# A minibinder against a bacterial carrier domain

The starting design was a helical minibinder of 90 residues, set against a carrier domain-containing protein from Pseudomonadota.

Target sequence: MSARELWLKQALSELLEVDAAQISVTQTFAEQGVDSLIGLRLTRKLEDALGVEVDLEWLFDHPSIHALAQFLDSRFGALDATPSRMDHQRRIDA

Starting binder sequence: MEEEEEEFERLLRRLRNRADARRVLERLVEIAERLLERSRDRDREKRENIKQLLRAILRLKRRIEEYSIKRLARVIKIYFKAIIKLKREA

This is the structural model for those sequences.
């Protein structure tokens, strides 16, 4: 699981008020109970974390954590993978 | 509120070009601004969500040439549904 996927998983678990283990990175946001309002809150968390403007429609164009993470990585480069560096991995186990 | 939703749906159905899309986006901005004006200062999260939505709508309006007409209609509907949800929370 990429660092972007892990971050999105944790963020969404907070917004939906469920355990992160219940969040699927492959099922759609809509299937997991994300409506436009929760989606808007997720974009705000993303804007704060990325330091760039994030459009709500991106969540609909890339409607799962996996798809959105791929889009964000392709557009902004892989987010800092510091916690998951290979040679002396201190992997983020979430 | 039903009148505004019906008017908006009518405008979306008439979306044939970017000039029409710009007019619809301007209407959406007006709706969001009215919602912000009617909200209480103590409803901080709601007000911040409205402000974020306004910024997103204005960004879309600035980048209107980057979108197909079909995509504009879809994205505008997404933002409108978000506004409606915020209104219902009030």
């Amino acid at each position: 699981m990429s660092a972007r996927e892990l971050w999105l998983k944790q963020a969404l678990s907070e917004l939906l008020e469920v355990d992160a283990a219940q969040i699927s990175v492959t099922q759609t946001f809509a299937e997991q109970g994300v409506d436009s309002l929760i989606g808007l809150r997720l974009t705000r968390k993303l804007e704060d974390a990325l330091g760039v403007e994030v459009d709500l429609e991106w969540l609909f164009d890339h409607p799962s954590i996996h798809a959105l993470a791929q889009f964000l990585d392709s557009r902004f480069g892989a987010l800092d993978a510091t916690p998951s560096r290979m040679d002396h991995q201190r992997r983020i186990d979430a | 509120m039903e009148e505004e939703e019906e008017e908006f749906e009518r405008l979306l159905r008439r979306l044939r070009n970017r000039a029409d899309a710009r007019r619809v986006l301007e209407r959406l901005v007006e709706i969001a601004e009215r919602l912000l004006e009617r909200s209480r200062d103590r409803d901080r999260e709601k007000r911040e969500n409205i402000k974020q939505l306004l910024r997103a709508i204005l960004r879309l309006k600035r980048r209107i040439e980057e979108y197909s007409i079909k995509r504009l209609a879809r994205v505008i509907k997404i933002y409108f549904k978000a506004i409606i949800k915020l209104k219902r929370e009030a």

The binder lay against the target through its third and fourth helices. On helix 3, N49 and Q52 met the target's L40, while R59 and R63 formed salt bridges in its acidic E53–D55 loop. Helix 4 ran from the target's D61, past F60, E57 and L56, to L37 and D35. All structures and binding outcomes described here were computed, and none was measured in the laboratory.

## 1. E45K

The binder's E45 lay at the fringe of the target's R41 and R44. For the E45K mutant, the predicted strength of binding shrank, and the starting design remained the current lead. The lysine grazed the target's E17 and R41, while binder N49 shifted from the target's L40 to L37. A positive charge was probably unwelcome beside these arginines.

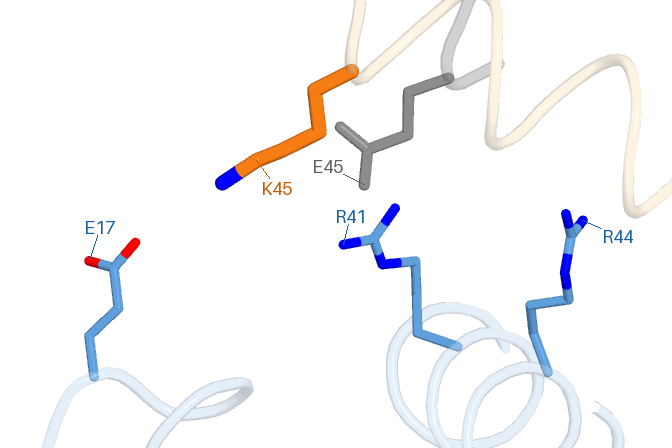
E45K beside target E17, R41 and R44, with the old side chain gray, the new one orange and target residues blue. Only one of the repeated predictions is pictured each time, with dashes for its possible hydrogen bonds; the text follows the consensus of the predictions, so the two can differ.

## 2. Q52R and K81Y

Binder Q52 rested against the target's L40 and R44 and hydrogen-bonded to T43; binder K81 just brushed S36. The pair was predicted to be binding-neutral and was not kept. R52 retained the T43 bond, bonded to the L40 backbone and formed a salt bridge with E47, while Y81 stayed peripheral. The added contacts brought no evident benefit.

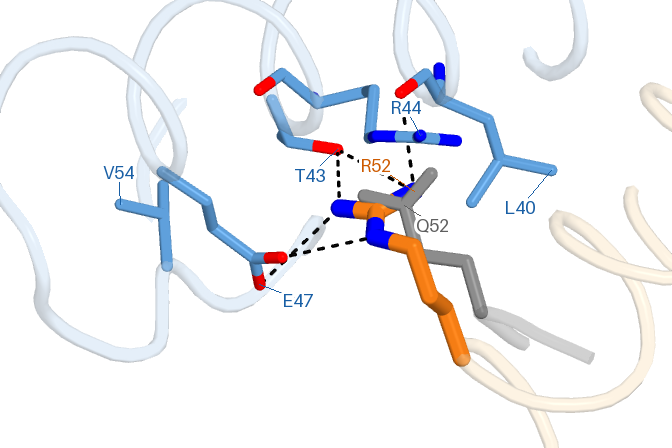
Q52R with target L40, T43, R44, E47 and V54.

## 3. E45Q and N49D

Binder E45 skirted the target's R41 and R44, and binder N49 touched L40. Following E45Q and N49D, the binder was predicted to bind more strongly, and this mutant became the current lead. Q45 settled against the target's R41, and D49 contacted L37 and formed a salt bridge with R41. That charge pairing plausibly helped, although neither change was tried alone. Elsewhere, binder Y79 lost its hydrogen bond to target E57, and binder R55 approached the similarly charged R44.

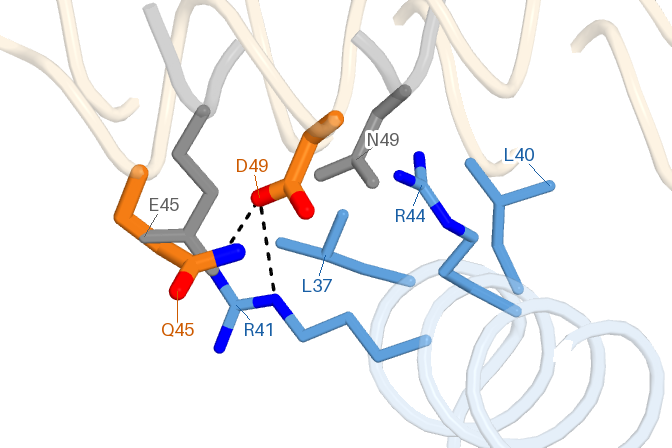
N49D and E45Q with target L37, L40, R41 and R44.

## 4. D49F and R71Y

Binder D49 and R71 formed salt bridges with the target's R41 and D61, respectively. Relative to the current lead, D49F with R71Y seemed in the model to disfavor complex formation strongly, and the pair was dropped. No reliable placement of the binder emerged. Replacing charged partners with bulky rings at both sites may have been too disruptive.

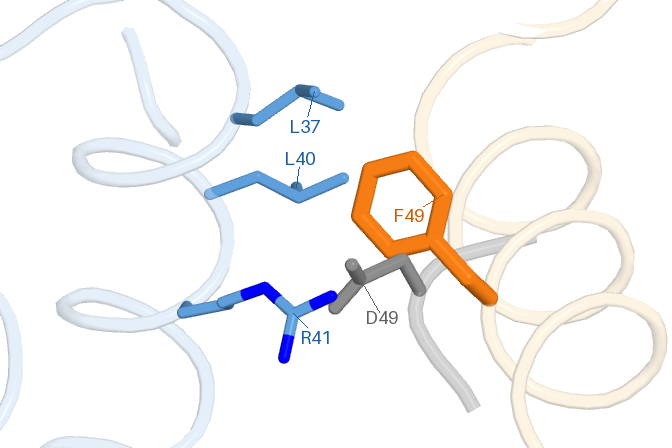
D49F with target L37, L40 and R41.

## 5. Q52R

In the current lead, binder Q52 lay against the target's L40 and R44 and hydrogen-bonded to T43 and E47. With Q52R alone, predicted affinity decreased, and glutamine was retained. The arginine lost those bonds and sat against the positive R44. Its earlier bridge to E47 did not recur, suggesting that arginine's fit here depended on the surrounding sequence.

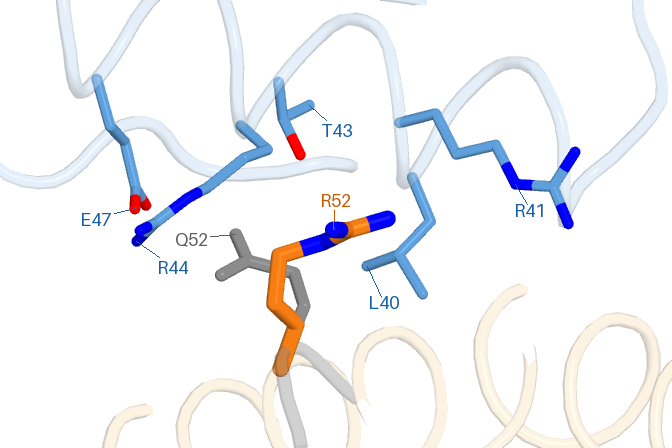
Q52R with target L40, R41, T43, R44 and E47.

## 6. R59K and R62N

Binder R59 formed salt bridges with the target's E47, E53 and D55 and hydrogen-bonded to the V54 backbone; binder R62 only grazed E53. The R59K/R62N mutant was expected to bind less avidly than the current lead and was set aside. K59 kept only the E53 bridge, and N62 had no lasting contact. Lysine probably could not reproduce the reach of arginine's broad guanidinium group, though R62N may have contributed.

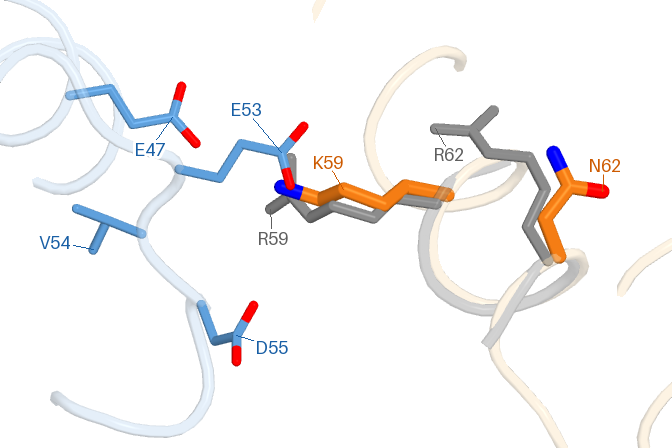
R59K and R62N with target E47, E53, V54 and D55.

## 7. L86R

Binder L86 made a hydrophobic contact with the target's L37. For the L86R mutant, the computed strength of binding fell sharply, so leucine stayed. The arginine still touched L37 but brought its charge near the target's R41. Repulsion, together with a poorer match to the nonpolar surface, was the likely cause.

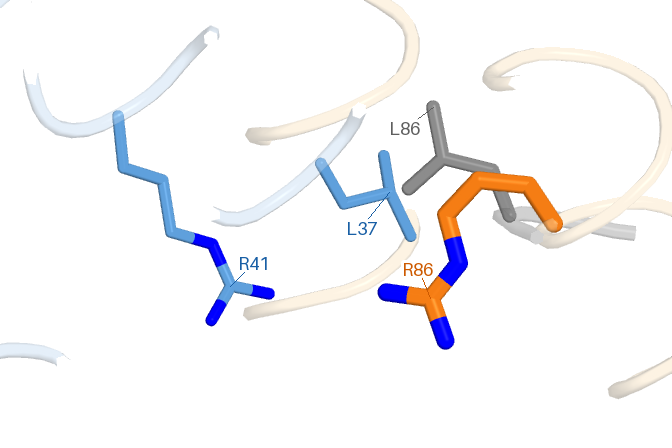
L86R with target L37 and R41.

## 8. Q52Y and R59V

Binder Q52 bonded to the target's T43 and E47, and binder R59 engaged E47 and the acidic loop. Q52Y with R59V was a predicted loss for binding and was not adopted. Y52 lay along L40, R44 and E47, bonding to E47 but not T43, while V59 scarcely reached E53. Contacts shifted more widely: binder R63 switched from target D55 to E53, binder R74 paired with E57, and binder Y67 and R71 lost their bonds to E57 and D61. Valine's lack of length and charge may have unsettled the interface.

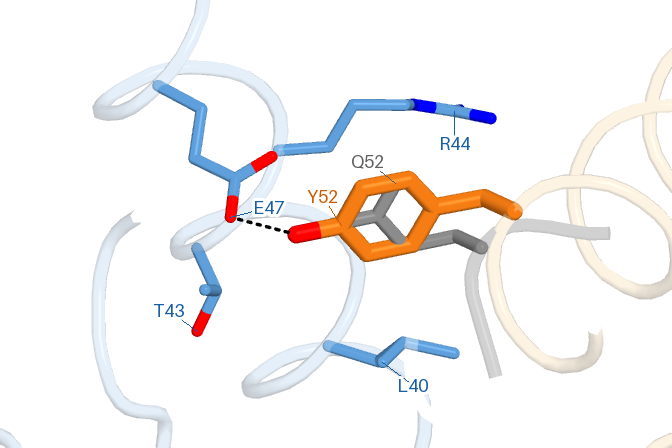
Q52Y with target L40, T43, R44 and E47.

## 9. R62M and I78V

Binder R62 was marginal to the target's E53, whereas binder I78 nestled against L56 and F60, its backbone bonded to S36. Following R62M and I78V, the binder was predicted to bind about as strongly as before, and the current lead stood. M62 made no persistent contact, while V78 touched S36, L56 and F60. A smaller branched side chain apparently sufficed for this hydrophobic patch.

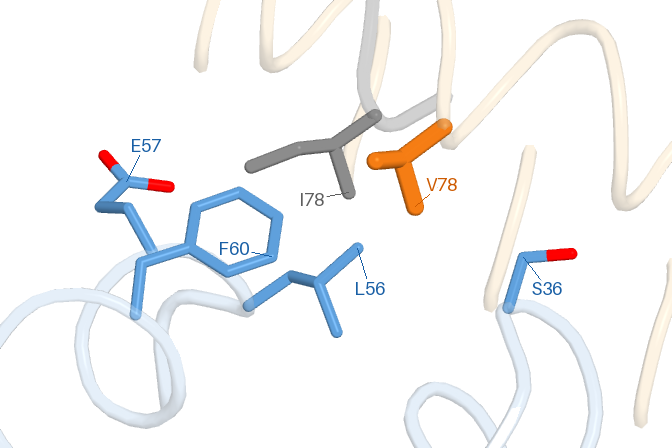
I78V with target S36, L56, E57 and F60.

## 10. Q52N and K85F

Binder Q52 hydrogen-bonded to the target's T43 and E47; binder K85 lay across D35 and L37, with a salt bridge to D35. Relative to the current lead, the modelled changes seemed to disfavor complex formation, and both were discarded. N52 still touched L40 and R44 but lost the hydrogen bonds, perhaps because it was too short. F85 kept contact only with D35, so either change could have been responsible.

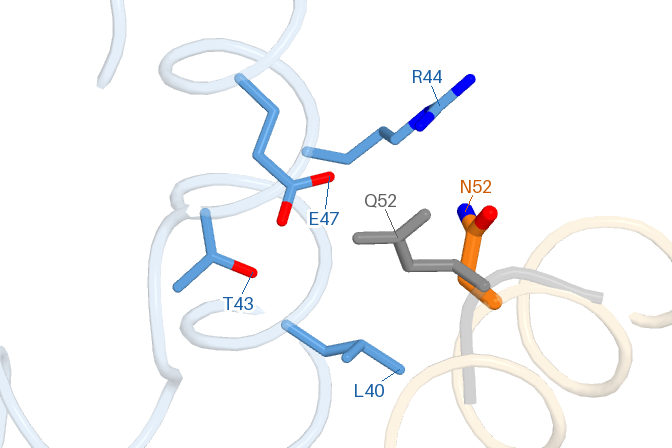
Q52N with target L40, T43, R44 and E47.

## 11. R59E

Binder R59 sat among the target's E47, E53 and D55. With R59E, predicted affinity dropped far below that of the current lead, which was retained. The glutamate held no stable contact, and binder Q45 and D49 no longer rested against the target's R41. Charge reversal most likely turned attraction into repulsion, disturbing helix 3 contacts well beyond this position.

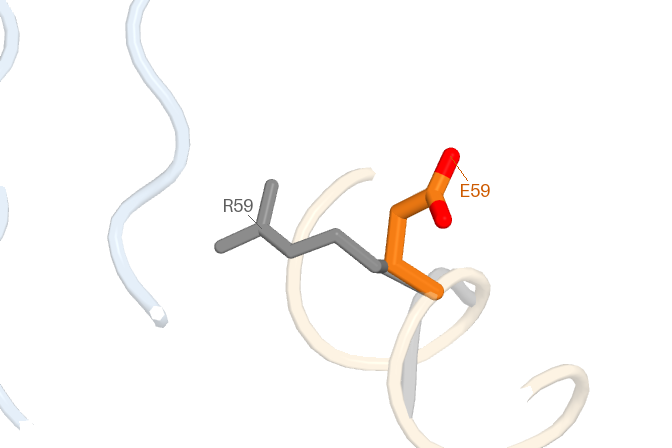
R59E, with the old binder laid onto the new pose and no target residue close enough to be drawn.

## 12. E48M and R71T

Binder E48 had no consistent partner, while binder R71 paired with the target's D61. The E48M/R71T mutant was expected to bind less avidly than the current lead and was not pursued. M48 likewise found no partner, T71 merely skimmed the target's E57, and binder Y67 lost its bond to E57. Loss of the D61 salt bridge was the simplest explanation, though it was not isolated.

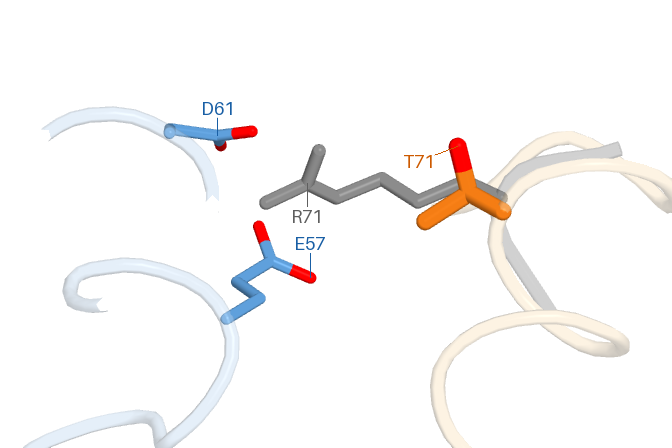
R71T with target E57 and D61.

## 13. R59M and R74Q

Binder R59 bridged the target's E47, E53 and D55, and binder R74 bridged D61. For the R59M/R74Q mutant, the predicted strength of binding shrank greatly, and both arginines were kept. M59 merely leaned on E53 and Q74 brushed F60, while binder D49 and Q52 also lost contacts. Removing positive charge from both acidic sites probably accounted for the decline.

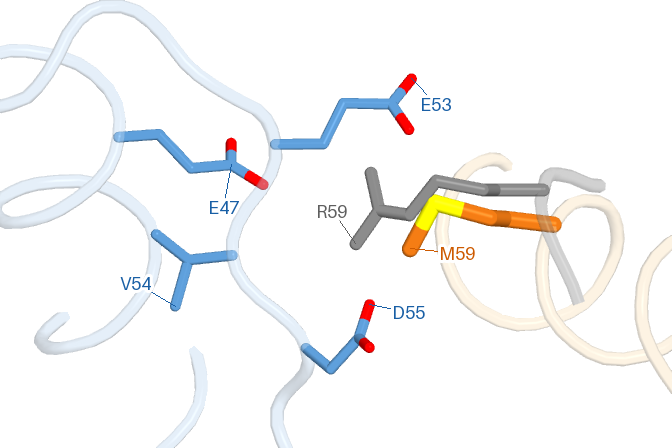
R59M with target E47, E53, V54 and D55.

## 14. A56K and K85L

Binder A56 made no regular contact, and binder K85 touched the target's L37 while pairing with D35. A56K with K85L was a predicted gain for binding, and the mutant became the current lead. K56 formed salt bridges with the target's E47 and E53 and bonded to the V54 backbone, taking over the E47 and V54 contacts from binder R59. L85 gave up the salt bridge but still lay against D35 and L37. Either the added charge in an acidic pocket or a better hydrophobic match to L37 could have helped.

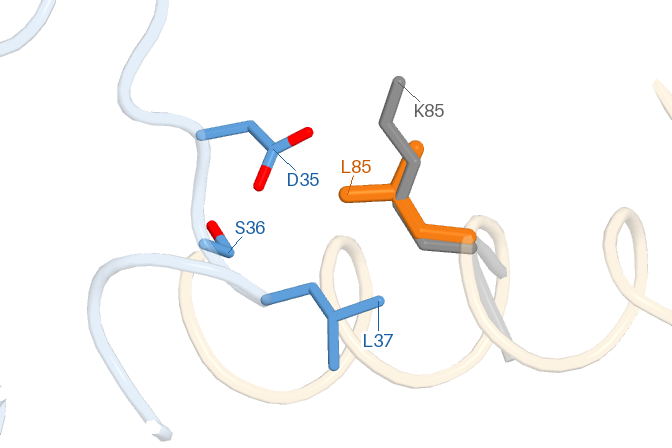
K85L with target D35, S36 and L37.

## 15. R74K

In the current lead, binder R74 only brushed the target's F60. Following R74K, the binder was predicted to bind about as strongly as before, and the change was not carried forward. K74 lightly touched the target's D61. Either positive side chain seemed acceptable at this edge.

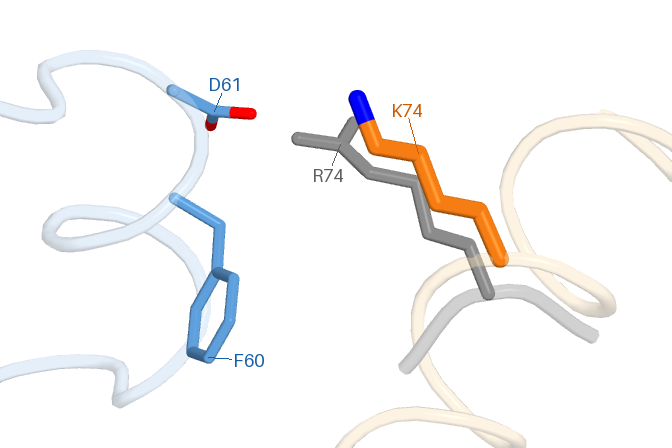
R74K with target F60 and D61.

## 16. Y79F

Binder Y79 rested against the target's L56. Relative to the current lead, Y79F seemed in the model to favor complex formation, and it was adopted. F79 kept the same L56 contact, so the contacts alone did not explain the gain. The tyrosine hydroxyl had already lost its bond to target E57, and removing it may have avoided burying an unpaired polar group.

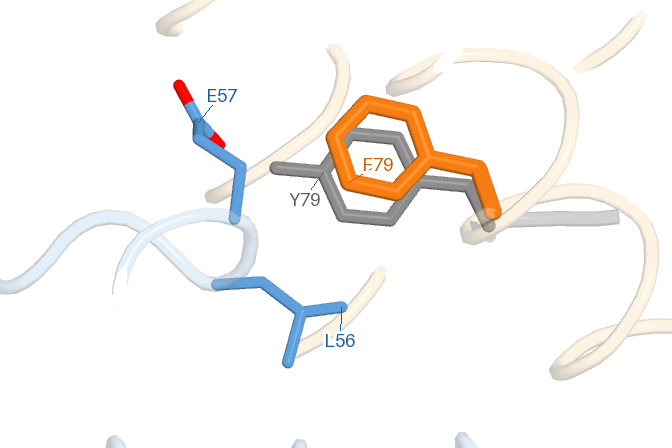
Y79F with target L56 and E57.

## The final design

The best design carried E45Q, N49D, A56K, Y79F and K85L. It was predicted to bind far better than the starting design, with a confidently modelled interface.

Final binder sequence: MEEEEEEFERLLRRLRNRADARRVLERLVEIAERLLERSRDRDRQKREDIKQLLRKILRLKRRIEEYSIKRLARVIKIFFKAIILLKREA

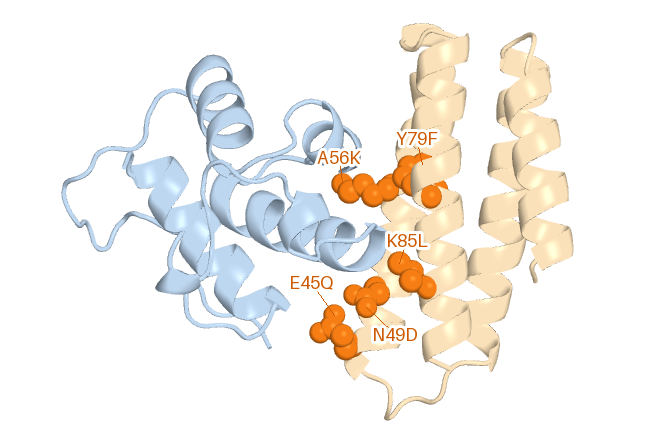
The final complex, with the target pale blue, the binder pale orange and side chains that differ from the start as orange spheres.

## What the target wants

The predictions favored matching the target's charges locally. Its acidic E47, E53 and D55 suited the binder's K56, R59 and R63, and every mutant replacing R59 fared worse. Its D61 was served by binder R71 and R74, with lysine tolerated at 74. Its basic R41 suited binder D49 with a neutral Q45 alongside. Between these regions, glutamine at binder position 52 reached target T43 and E47, and no replacement tried improved on it.

Along helix 4, the predictions favored nonpolar side chains: isoleucine or valine at 78 against target L56 and F60, phenylalanine at 79 against L56, and leucines at 85 and 86 over L37. The support for D49, Q45, K56 and L85 came from paired changes only. The features to avoid were positive charge near the target's R41, as at binder positions 45 and 86, negative charge at 59, and loss of the arginines facing the acidic patches.